# Reading the antibody interface on HypA

The target is hydrogenase maturation factor HypA, from bacteria, and the binder is an antibody Fv with a heavy chain (H:) and a light chain (L:), each numbered sequentially as shown.

Target sequence: MHETALMTNLLAIVERAARDGGGGAVRVVHARIGEFAGVNVEALRFAFEALSPGTAAAGGRLECEIVPLRLRCRSCGADGPSSEFVLACGACGSTDMEIVGGREMEVDYILTDDEPPESGAGR

Starting design: VH: QVQLQQPGAELVKPGASVRLSCKASGYTFTDYNIYWVRQRPGQGLQSIGGIYPRNGKTNFNERFKTKATLTVDKSSSIAYLQLNSLTSEDSAVYYCTRNNPKRIGGPFDYWGQGTLVTVSA VL: DIQMTQTTSSLSASLGDRVTISCRASQDISNYLNWYQQKPDGTVKLLIYYADRLESGVSSRFSGSGSGTDYSLTIKNLEQEDIATYFCQQGYGFPYTFGGGTKLEIK

The two are predicted to dock like this:
């Protein structure tokens, strides 16, 4: 897995966002990582520590939210957590299923030095 | 409740300038970017640019850098878009909207109702 | 600038139908893709952010999917109030850009 290459791309996105939001230093990078994204989270954290120096995120930290696998039956349209789809759709018995969640690899927000929080962590 | 209030319409003559207002309420004005988006009749949405009220920094679509000026009045929580040297091609609805600079991807969660600018020939 | 293309400019469907609206980016935008509903009166509302995240207060009849350059919005169990134009928008790079819109009509 190329977690170093993934982190290079994520840090570029963080730098653009920091610039667009007034250019403050980034203290926290919050990422959503799908449990089936093919990503080792600990290797990703290590890549952050190695690559963030010299970026807007220098001295900051990476926080990861793990997003569970979610499936949808293509035959009947039932969807839900993967536990409801062990081997087949629990509603209709079909094996024709698609992944509808759990492959995320994204930064969804950052926290910077110069932003007093309205509520502390988001929108 | 978050609101972005815009006047409904402006009628202007070719060659004139206009300054459009966007009055924010229901949130801390300096915590969110204000963006301006243009929609010509029968057309899609086009980003003009945004301003971060806390420090006044702007990010312009290069196509508008000489046509438009963005400012804010922090004490009254009003964002302004000034359009210069108007032509009939500037006739459009102009929306203000906001995004949280902490959220990557620029999702615009609240929109004004838009101001219809008509440049009469 | 990153170009956003919605190939279908209008579509017509029946109440109760399931529809899917497509959006394509001129480059990989890493799921930084938002969807908006513009009602006939001009009112604009955020539906989906980060490709597949439902905005608070938006009906679960809406869902988003896709990755890389190809994204879609799905509306199930169509209702009269879903008559609108739907726009995608990339948030990967500045300037943020929008698709041309897909007008949904109910026959």
């Amino acid at each position: 897995m190329h977690e170093t290459a993934l982190m290079t791309n994520l840090l570029a996105i963080v730098e653009r966002a920091a610039r667009d939001g007034g250019g403050g230093a980034v203290r926290v990078v919050h990422a959503r990582i799908g449990e089936f994204a093919g990503v080792n989270v600990e290797a990703l954290r290590f890549a952050f520590e190695a690559l963030s120096p010299g970026t807007a995120a220098a001295g900051g930290r990476l926080e990861c939210e793990i997003v569970p696998l979610r499936l949808r039956c293509r035959s009947c349209g039932a969807d839900g957590p993967s536990s409801e789809f062990v081997l087949a759709c629990g509603a209709c018995g079909s094996t024709d299923m698609e992944i509808v969640g759990g492959r995320e690899m994204e930064v969804d927000y950052i926290l910077t030095d110069d932003e007093p929080p309205e509520s502390g962590a988001g929108r | 409740q978050v609101q972005l209030q815009q006047p409904g319409a402006e009628l202007v003559k070719p060659g004139a300038s206009v300054r459009l207002s966007c009055k924010a309420s229901g949130y801390t004005f300096t915590d969110y970017n204000i963006y301006w988006v243009r929609q010509r009749p029968g057309q899609g949405l086009q980003s003009i640019g945004g301003i971060y009220p806390r420090n006044g920094k702007t990010n312009f679509n290069e196509r508008f850098k000489t046509k438009a000026t963005l400012t804010v009045d922090k004490s009254s929580s009003i964002a302004y878009l000034q359009l210069n040297s108007l032509t009939s091609e500037d006739s459009a609805v102009y929306y203000c909207t906001r995004n949280n600079p902490k959220r990557i991807g620029g999702p615009f969660d609240y929109w004004g109702q838009g101001t219809l600018v008509t440049v009469s020939a | 600038d990153i170009q956003m293309t919605q190939t279908t400019s209008s579509l017509s469907a029946s109440l109760g139908d399931r529809v899917t609206i497509s959006c394509r980016a001129s480059q990989d935008i890493s799921n930084y893709l938002n969807w908006y509903q513009q009602k006939p009166d001009g009112t604009v509302k955020l539906l989906i952010y980060y490709a597949d995240r439902l905005e608070s207060g938006v009906s679960s009849r809406f869902s988003g999917s896709g990755s890389g350059t190809d994204y879609s919005l799905t509306i199930k169990n169509l209702e009269q109030e879903d008559i609108a134009t739907y726009f995608c928008q990339q948030g990967y790079g500045f300037p943020y850009t929008f698709g041309g819109g897909t007008k949904l009509e109910i026959k």

Every structure and every binding effect described here is computed, not measured, and would need experiments to confirm it.

## Light-chain Y92 and the heavy-chain loops

The first round makes three swaps in the starting design: H:P101->E/L:E55->S/L:Y92->D. Predicted affinity falls, and the starting design stays the best so far. In it, L:Y92 hydrogen-bonds to target N9 and packs against target I13 and R16, while H:P101 rests on target G21. L:E55 has no steady contact. The variant has no dependable pose, so its new contacts can't be read. One likely factor is that aspartate lacks the aromatic surface tyrosine offers to I13, but the three swaps aren't separated.

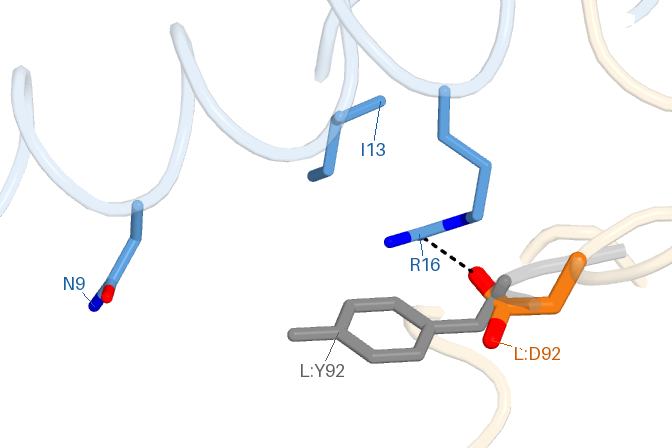
Close-up of L:Y92->D, old side chain gray and new one orange, with target residues N9, I13 and R16 in blue. Only one of the repeated predictions is pictured each time, with dashes for its possible hydrogen bonds; a bond that most other predictions lack is treated as absent in the text.

The next round pairs H:N59->D, in the second heavy loop, with H:I104->V, in the third. Together they are predicted to impair binding, so neither is kept. The side chain of H:N59 hydrogen-bonds to the backbone of target D20. H:I104 packs along target V107 to I110 and pairs backbone to backbone with D108. The new pose is unreliable. An acid placed beside D20 may be repelled, whereas isoleucine to valine is a mild change, but this round can't assign the blame.

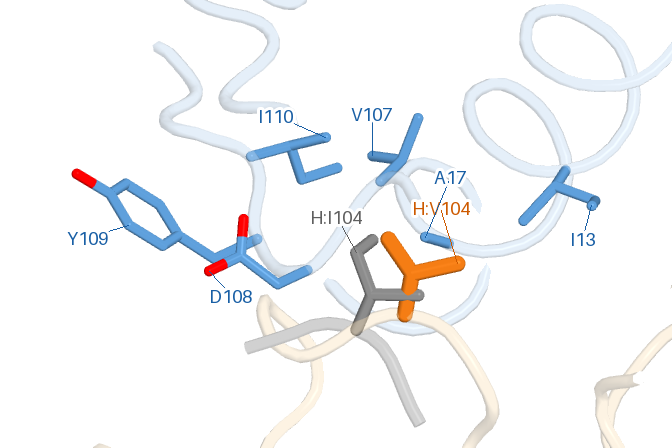
Close-up of H:I104->V with target residues I13, A17, V107, D108, Y109 and I110.

## The light-chain edge: positions 31, 50 and 53

Now come H:Y32->K/L:Y50->L/L:Y96->W. The set is computed to be favorable, and all three swaps are carried forward. L:Y50 packs on target E106; L:L50 packs on D108 instead. Neither H:K32 nor L:W96 makes a steady contact. The whole pose shifts, and H:K102 gains a salt bridge to target D114 and a hydrogen bond to T112, while L:Y92 loses its packing on I13. The added lysine-to-acid pairing may contribute, but no single swap can take the credit.

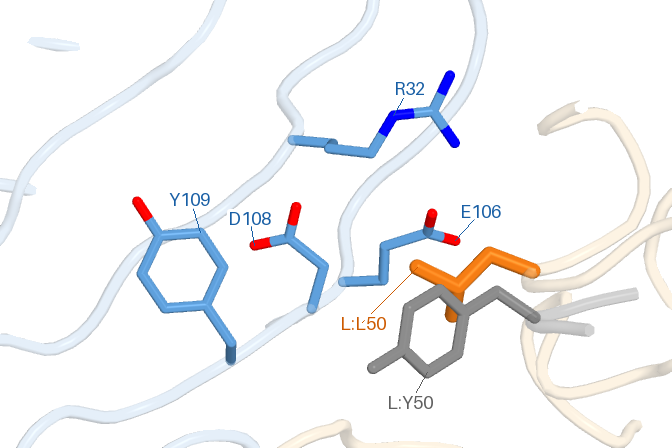
Close-up of L:Y50->L with target residues R32, E106, D108 and Y109.

H:G26->D/L:R53->H follows. This pair is expected to hurt, and the best design so far is unchanged. H:G26 touches nothing steadily. L:R53 forms salt bridges with target E65 and D108 and also lies against R32, despite their like charges. No trustworthy pose emerges for the variant. Histidine is mostly uncharged at neutral pH, so weaker pairing with the two acids is a plausible reason.

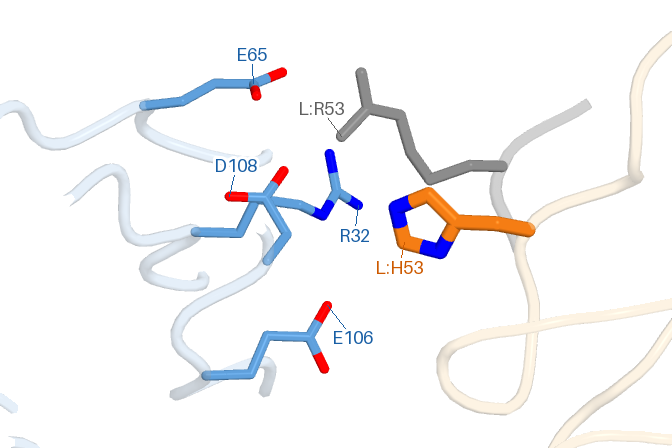
Close-up of L:R53->H with target residues R32, E65, E106 and D108.

Three swaps come next: H:G26->Y/L:N31->F/L:R53->Q. Predicted affinity holds about level, and the swaps are not kept. L:N31 trades a hydrogen bond to target E106 for phenylalanine packing on R103 and E104. L:Q53 gives up both salt bridges but still packs on R32, and H:Y26 finds no steady contact. H:K102 also loses its salt bridge to D114. Gains and losses may offset one another here, though the contacts don't show how.

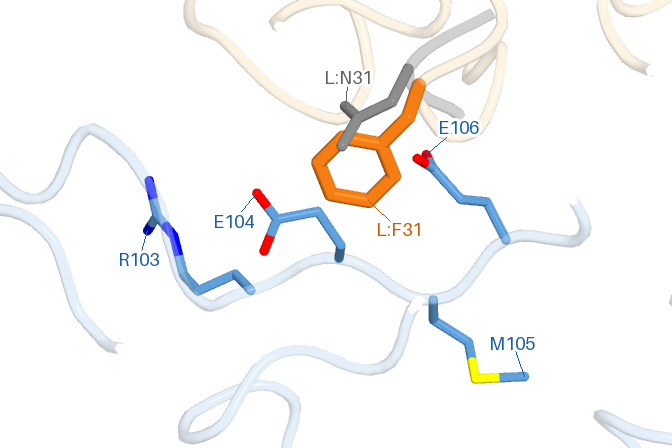
Close-up of L:N31->F with target residues R103, E104, M105 and E106.

The following round combines H:R98->L with L:L50->I. Predicted affinity rises, and both swaps join the best design so far. L:I50 packs on target E106 as well as D108, where leucine reached only D108. H:98 has no steady contact before or after. Against this, H:K102 loses salt bridges to D114 and E115, and L:R18 loses a hydrogen bond to the backbone of G77. The broader packing at L:50 may help, but the contacts alone don't settle why the balance is favorable.

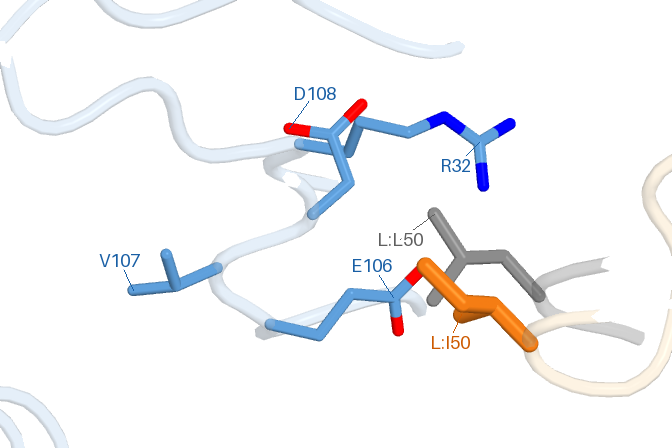
Close-up of L:L50->I with target residues R32, E106, V107 and D108.

## The third heavy loop against the target strand

H:I104->V returns, this time with H:R54->K and L:N31->V. The trio is predicted to improve binding by a large margin, and all three are carried forward. H:V104 keeps its backbone pairing with target D108 and packs on A17, V107, D108, Y109 and I110. H:K54 forms a salt bridge with D114, where arginine only packed on P116. L:V31 packs on E106 in place of asparagine's hydrogen bond, and L:W96 now packs on D20. Valine's compact side chain may suit this surface, but the pose shifts and the swaps are not separated. At the least, H:I104->V is compatible with strong predicted binding in this setting.

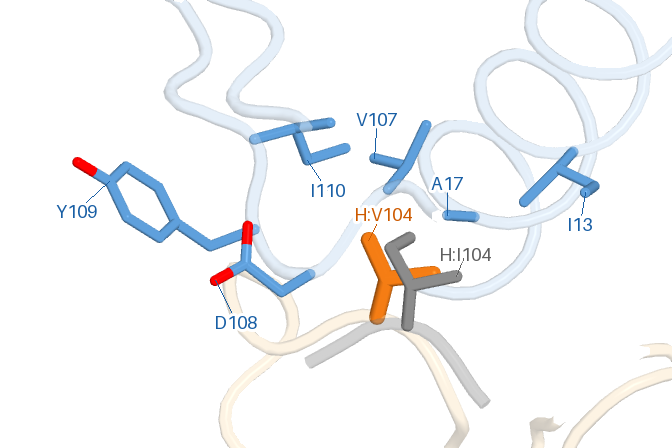
Close-up of H:I104->V with target residues I13, A17, V107, D108, Y109 and I110.

Then H:Y52->S/H:K102->Y/L:R53->A. Predicted affinity falls sharply, and none is kept. H:Y102 retains the backbone pairing with target I110 and adds hydrogen bonds to T112 and D114. Elsewhere, H:S52 loses the packing on G21 and G22, and L:A53 loses both its salt bridge to D108 and its packing on R32. The H:K54 salt bridge and the L:W96 packing go too. The small replacements at H:52 and L:53 probably leave too little surface, outweighing the new bonds.

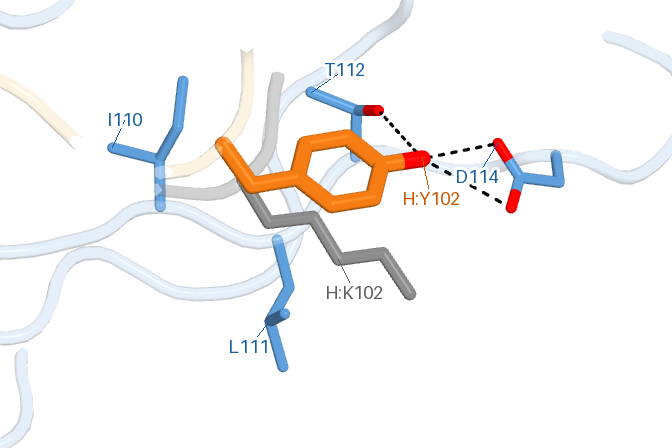
Close-up of H:K102->Y with target residues I110, L111, T112 and D114.

## The third light loop and target R16

A single swap, L:G93->E, is tested next. It is computed to be favorable, and the best design so far takes it on. Glycine only grazes target R16, and the glutamate makes no steady contact of its own, but neighboring L:Y92 gains a hydrogen bond to R16. A negative charge near this arginine may help by simple attraction. Because the swap is alone, the predicted gain belongs to it.

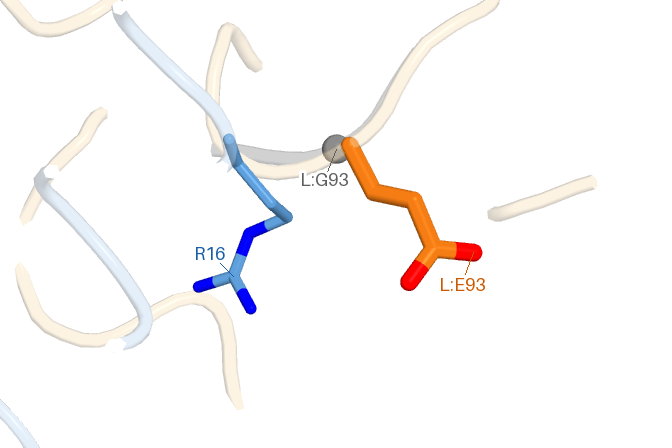
Close-up of L:G93->E with target residue R16.

H:K54->F/H:K102->L/L:Y92->D is the next set. It is predicted to impair binding severely, and the best design so far stands. H:K102 pairs with target I110 through its backbone and packs on L111; L:Y92 packs on R16 and hydrogen-bonds to it through both side chain and backbone. H:K54 now has only slight contact with D114. The variant's placement is uncertain. Losing the tyrosine ring beside R16 is a reasonable suspect, but the swaps are again bundled.

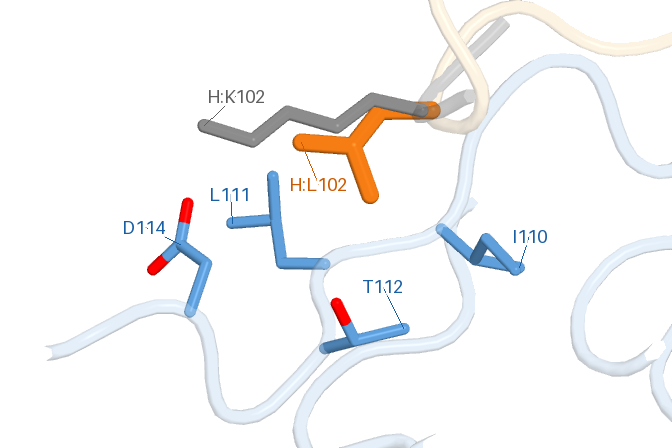
Close-up of H:K102->L, laid onto the earlier design's pose, with target residues I110, L111, T112 and D114.

## Heavy Y52 and light R53

H:Y52->P/H:V104->N/L:R53->Q reaches three contact positions at once. Predicted affinity drops steeply, and nothing is carried forward. H:Y52 packs on target G22, H:V104 covers A17 and V107 to I110, and L:R53 bridges to D108 while packing on R32. The variant's pose can't be relied on. Polar asparagine is a poor match for the largely nonpolar patch under H:V104, which may explain part of the fall.

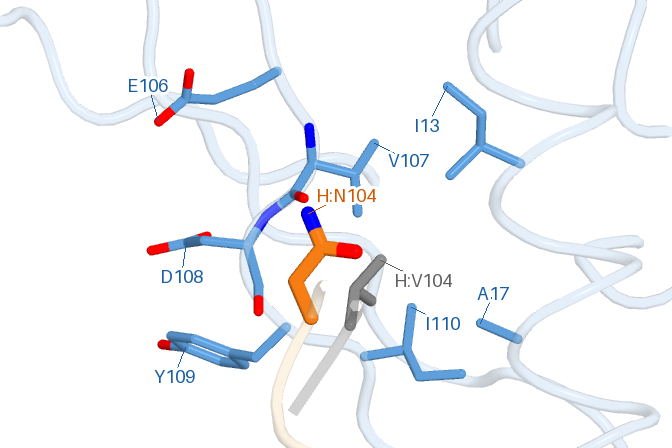
Close-up of H:V104->N, laid onto the earlier design's pose, with target residues I13, A17, E106, V107, D108, Y109 and I110.

H:Y52->I/L:Y32->S/L:R53->K comes after that. The combination is expected to hurt badly, so the best design so far remains. L:Y32 packs on target I13, and its side chain hydrogen-bonds to the backbone of V107. Serine is too small to replace that ring, a likely contributor, since lysine at least keeps the charge at L:53. With no firm pose, the shares stay unknown.

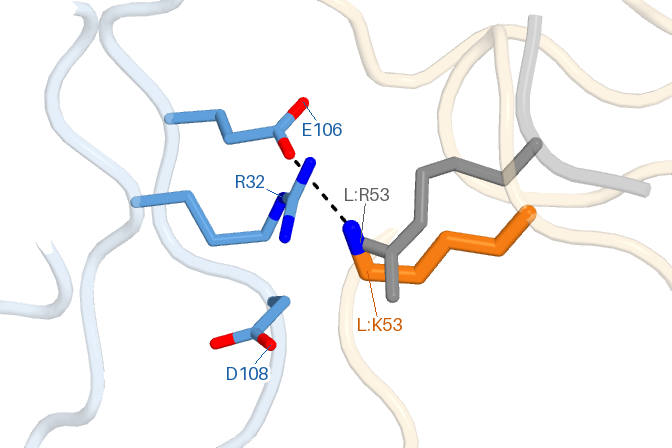
Close-up of L:R53->K with target residues R32, E106 and D108.

H:Y52->V is tried alone. Predicted affinity is essentially unchanged, and the swap is not adopted. Valine packs on target G22 just as tyrosine does, which suggests that a modest nonpolar side chain is enough here.

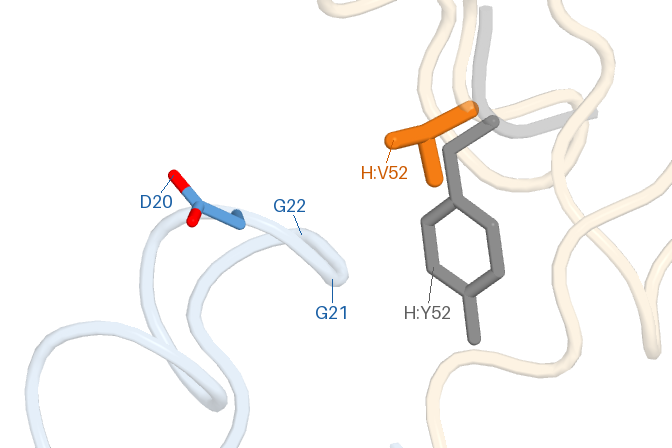
Close-up of H:Y52->V with target residues D20, G21 and G22.

L:R53->V is also tried alone. Predicted affinity falls, and arginine stays. Valine loses the salt bridge to target D108 and most of the packing on R32. L:D52 picks up a salt bridge with R32, but L:Y92 loses its hydrogen bond to R16. Valine's lack of charge is the simplest explanation.

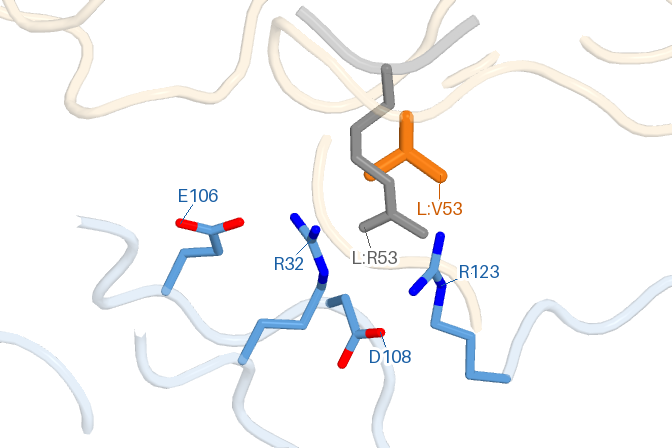
Close-up of L:R53->V with target residues R32, E106, D108 and R123.

The overall best is therefore the design that gained L:G93->E. It differs from the start by H:Y32->K/H:R54->K/H:R98->L/H:I104->V and L:N31->V/L:Y50->I/L:G93->E/L:Y96->W, and its predicted affinity is far higher.

Final design: VH: QVQLQQPGAELVKPGASVRLSCKASGYTFTDKNIYWVRQRPGQGLQSIGGIYPKNGKTNFNERFKTKATLTVDKSSSIAYLQLNSLTSEDSAVYYCTLNNPKRVGGPFDYWGQGTLVTVSA VL: DIQMTQTTSSLSASLGDRVTISCRASQDISVYLNWYQQKPDGTVKLLIYIADRLESGVSSRFSGSGSGTDYSLTIKNLEQEDIATYFCQQGYEFPWTFGGGTKLEIK

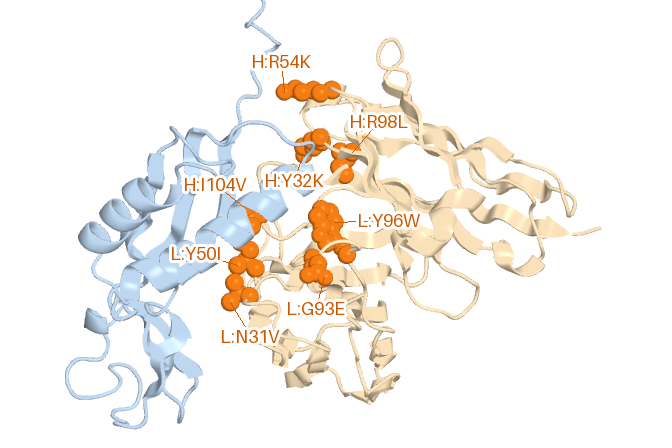
The whole final complex, target pale blue and binder pale orange, with side chains that differ from the start shown as orange spheres.

## What HypA wants from a binder

The predictions favor a compact, branched nonpolar residue at H:104, set against target A17 and the V107 to I110 strand. Valine serves well there, while asparagine appears only in a set that fares far worse. At L:50, isoleucine beside E106 and D108 belongs to the improving sets.

On the light side, the predictions favor tyrosine at L:92, near R16, and at L:32, near I13. Aspartate at L:92 accompanies a fall both times, though never alone. Glutamate at L:93 has the clearest support, since it was tested by itself. Arginine at L:53 is also best kept: valine alone hurts, and although glutamine is tolerated in one mixed set, it isn't in another.

At H:52 the demand is looser, because valine matches tyrosine, but serine loses contact with the glycines. Keeping H:K102, H:N59 and H:P101 is the cautious choice, as their replacements appear only in sets that do worse. What to avoid, then, is acid near D20 or in place of L:Y92, polar groups at H:104, and trimming several contact residues at once.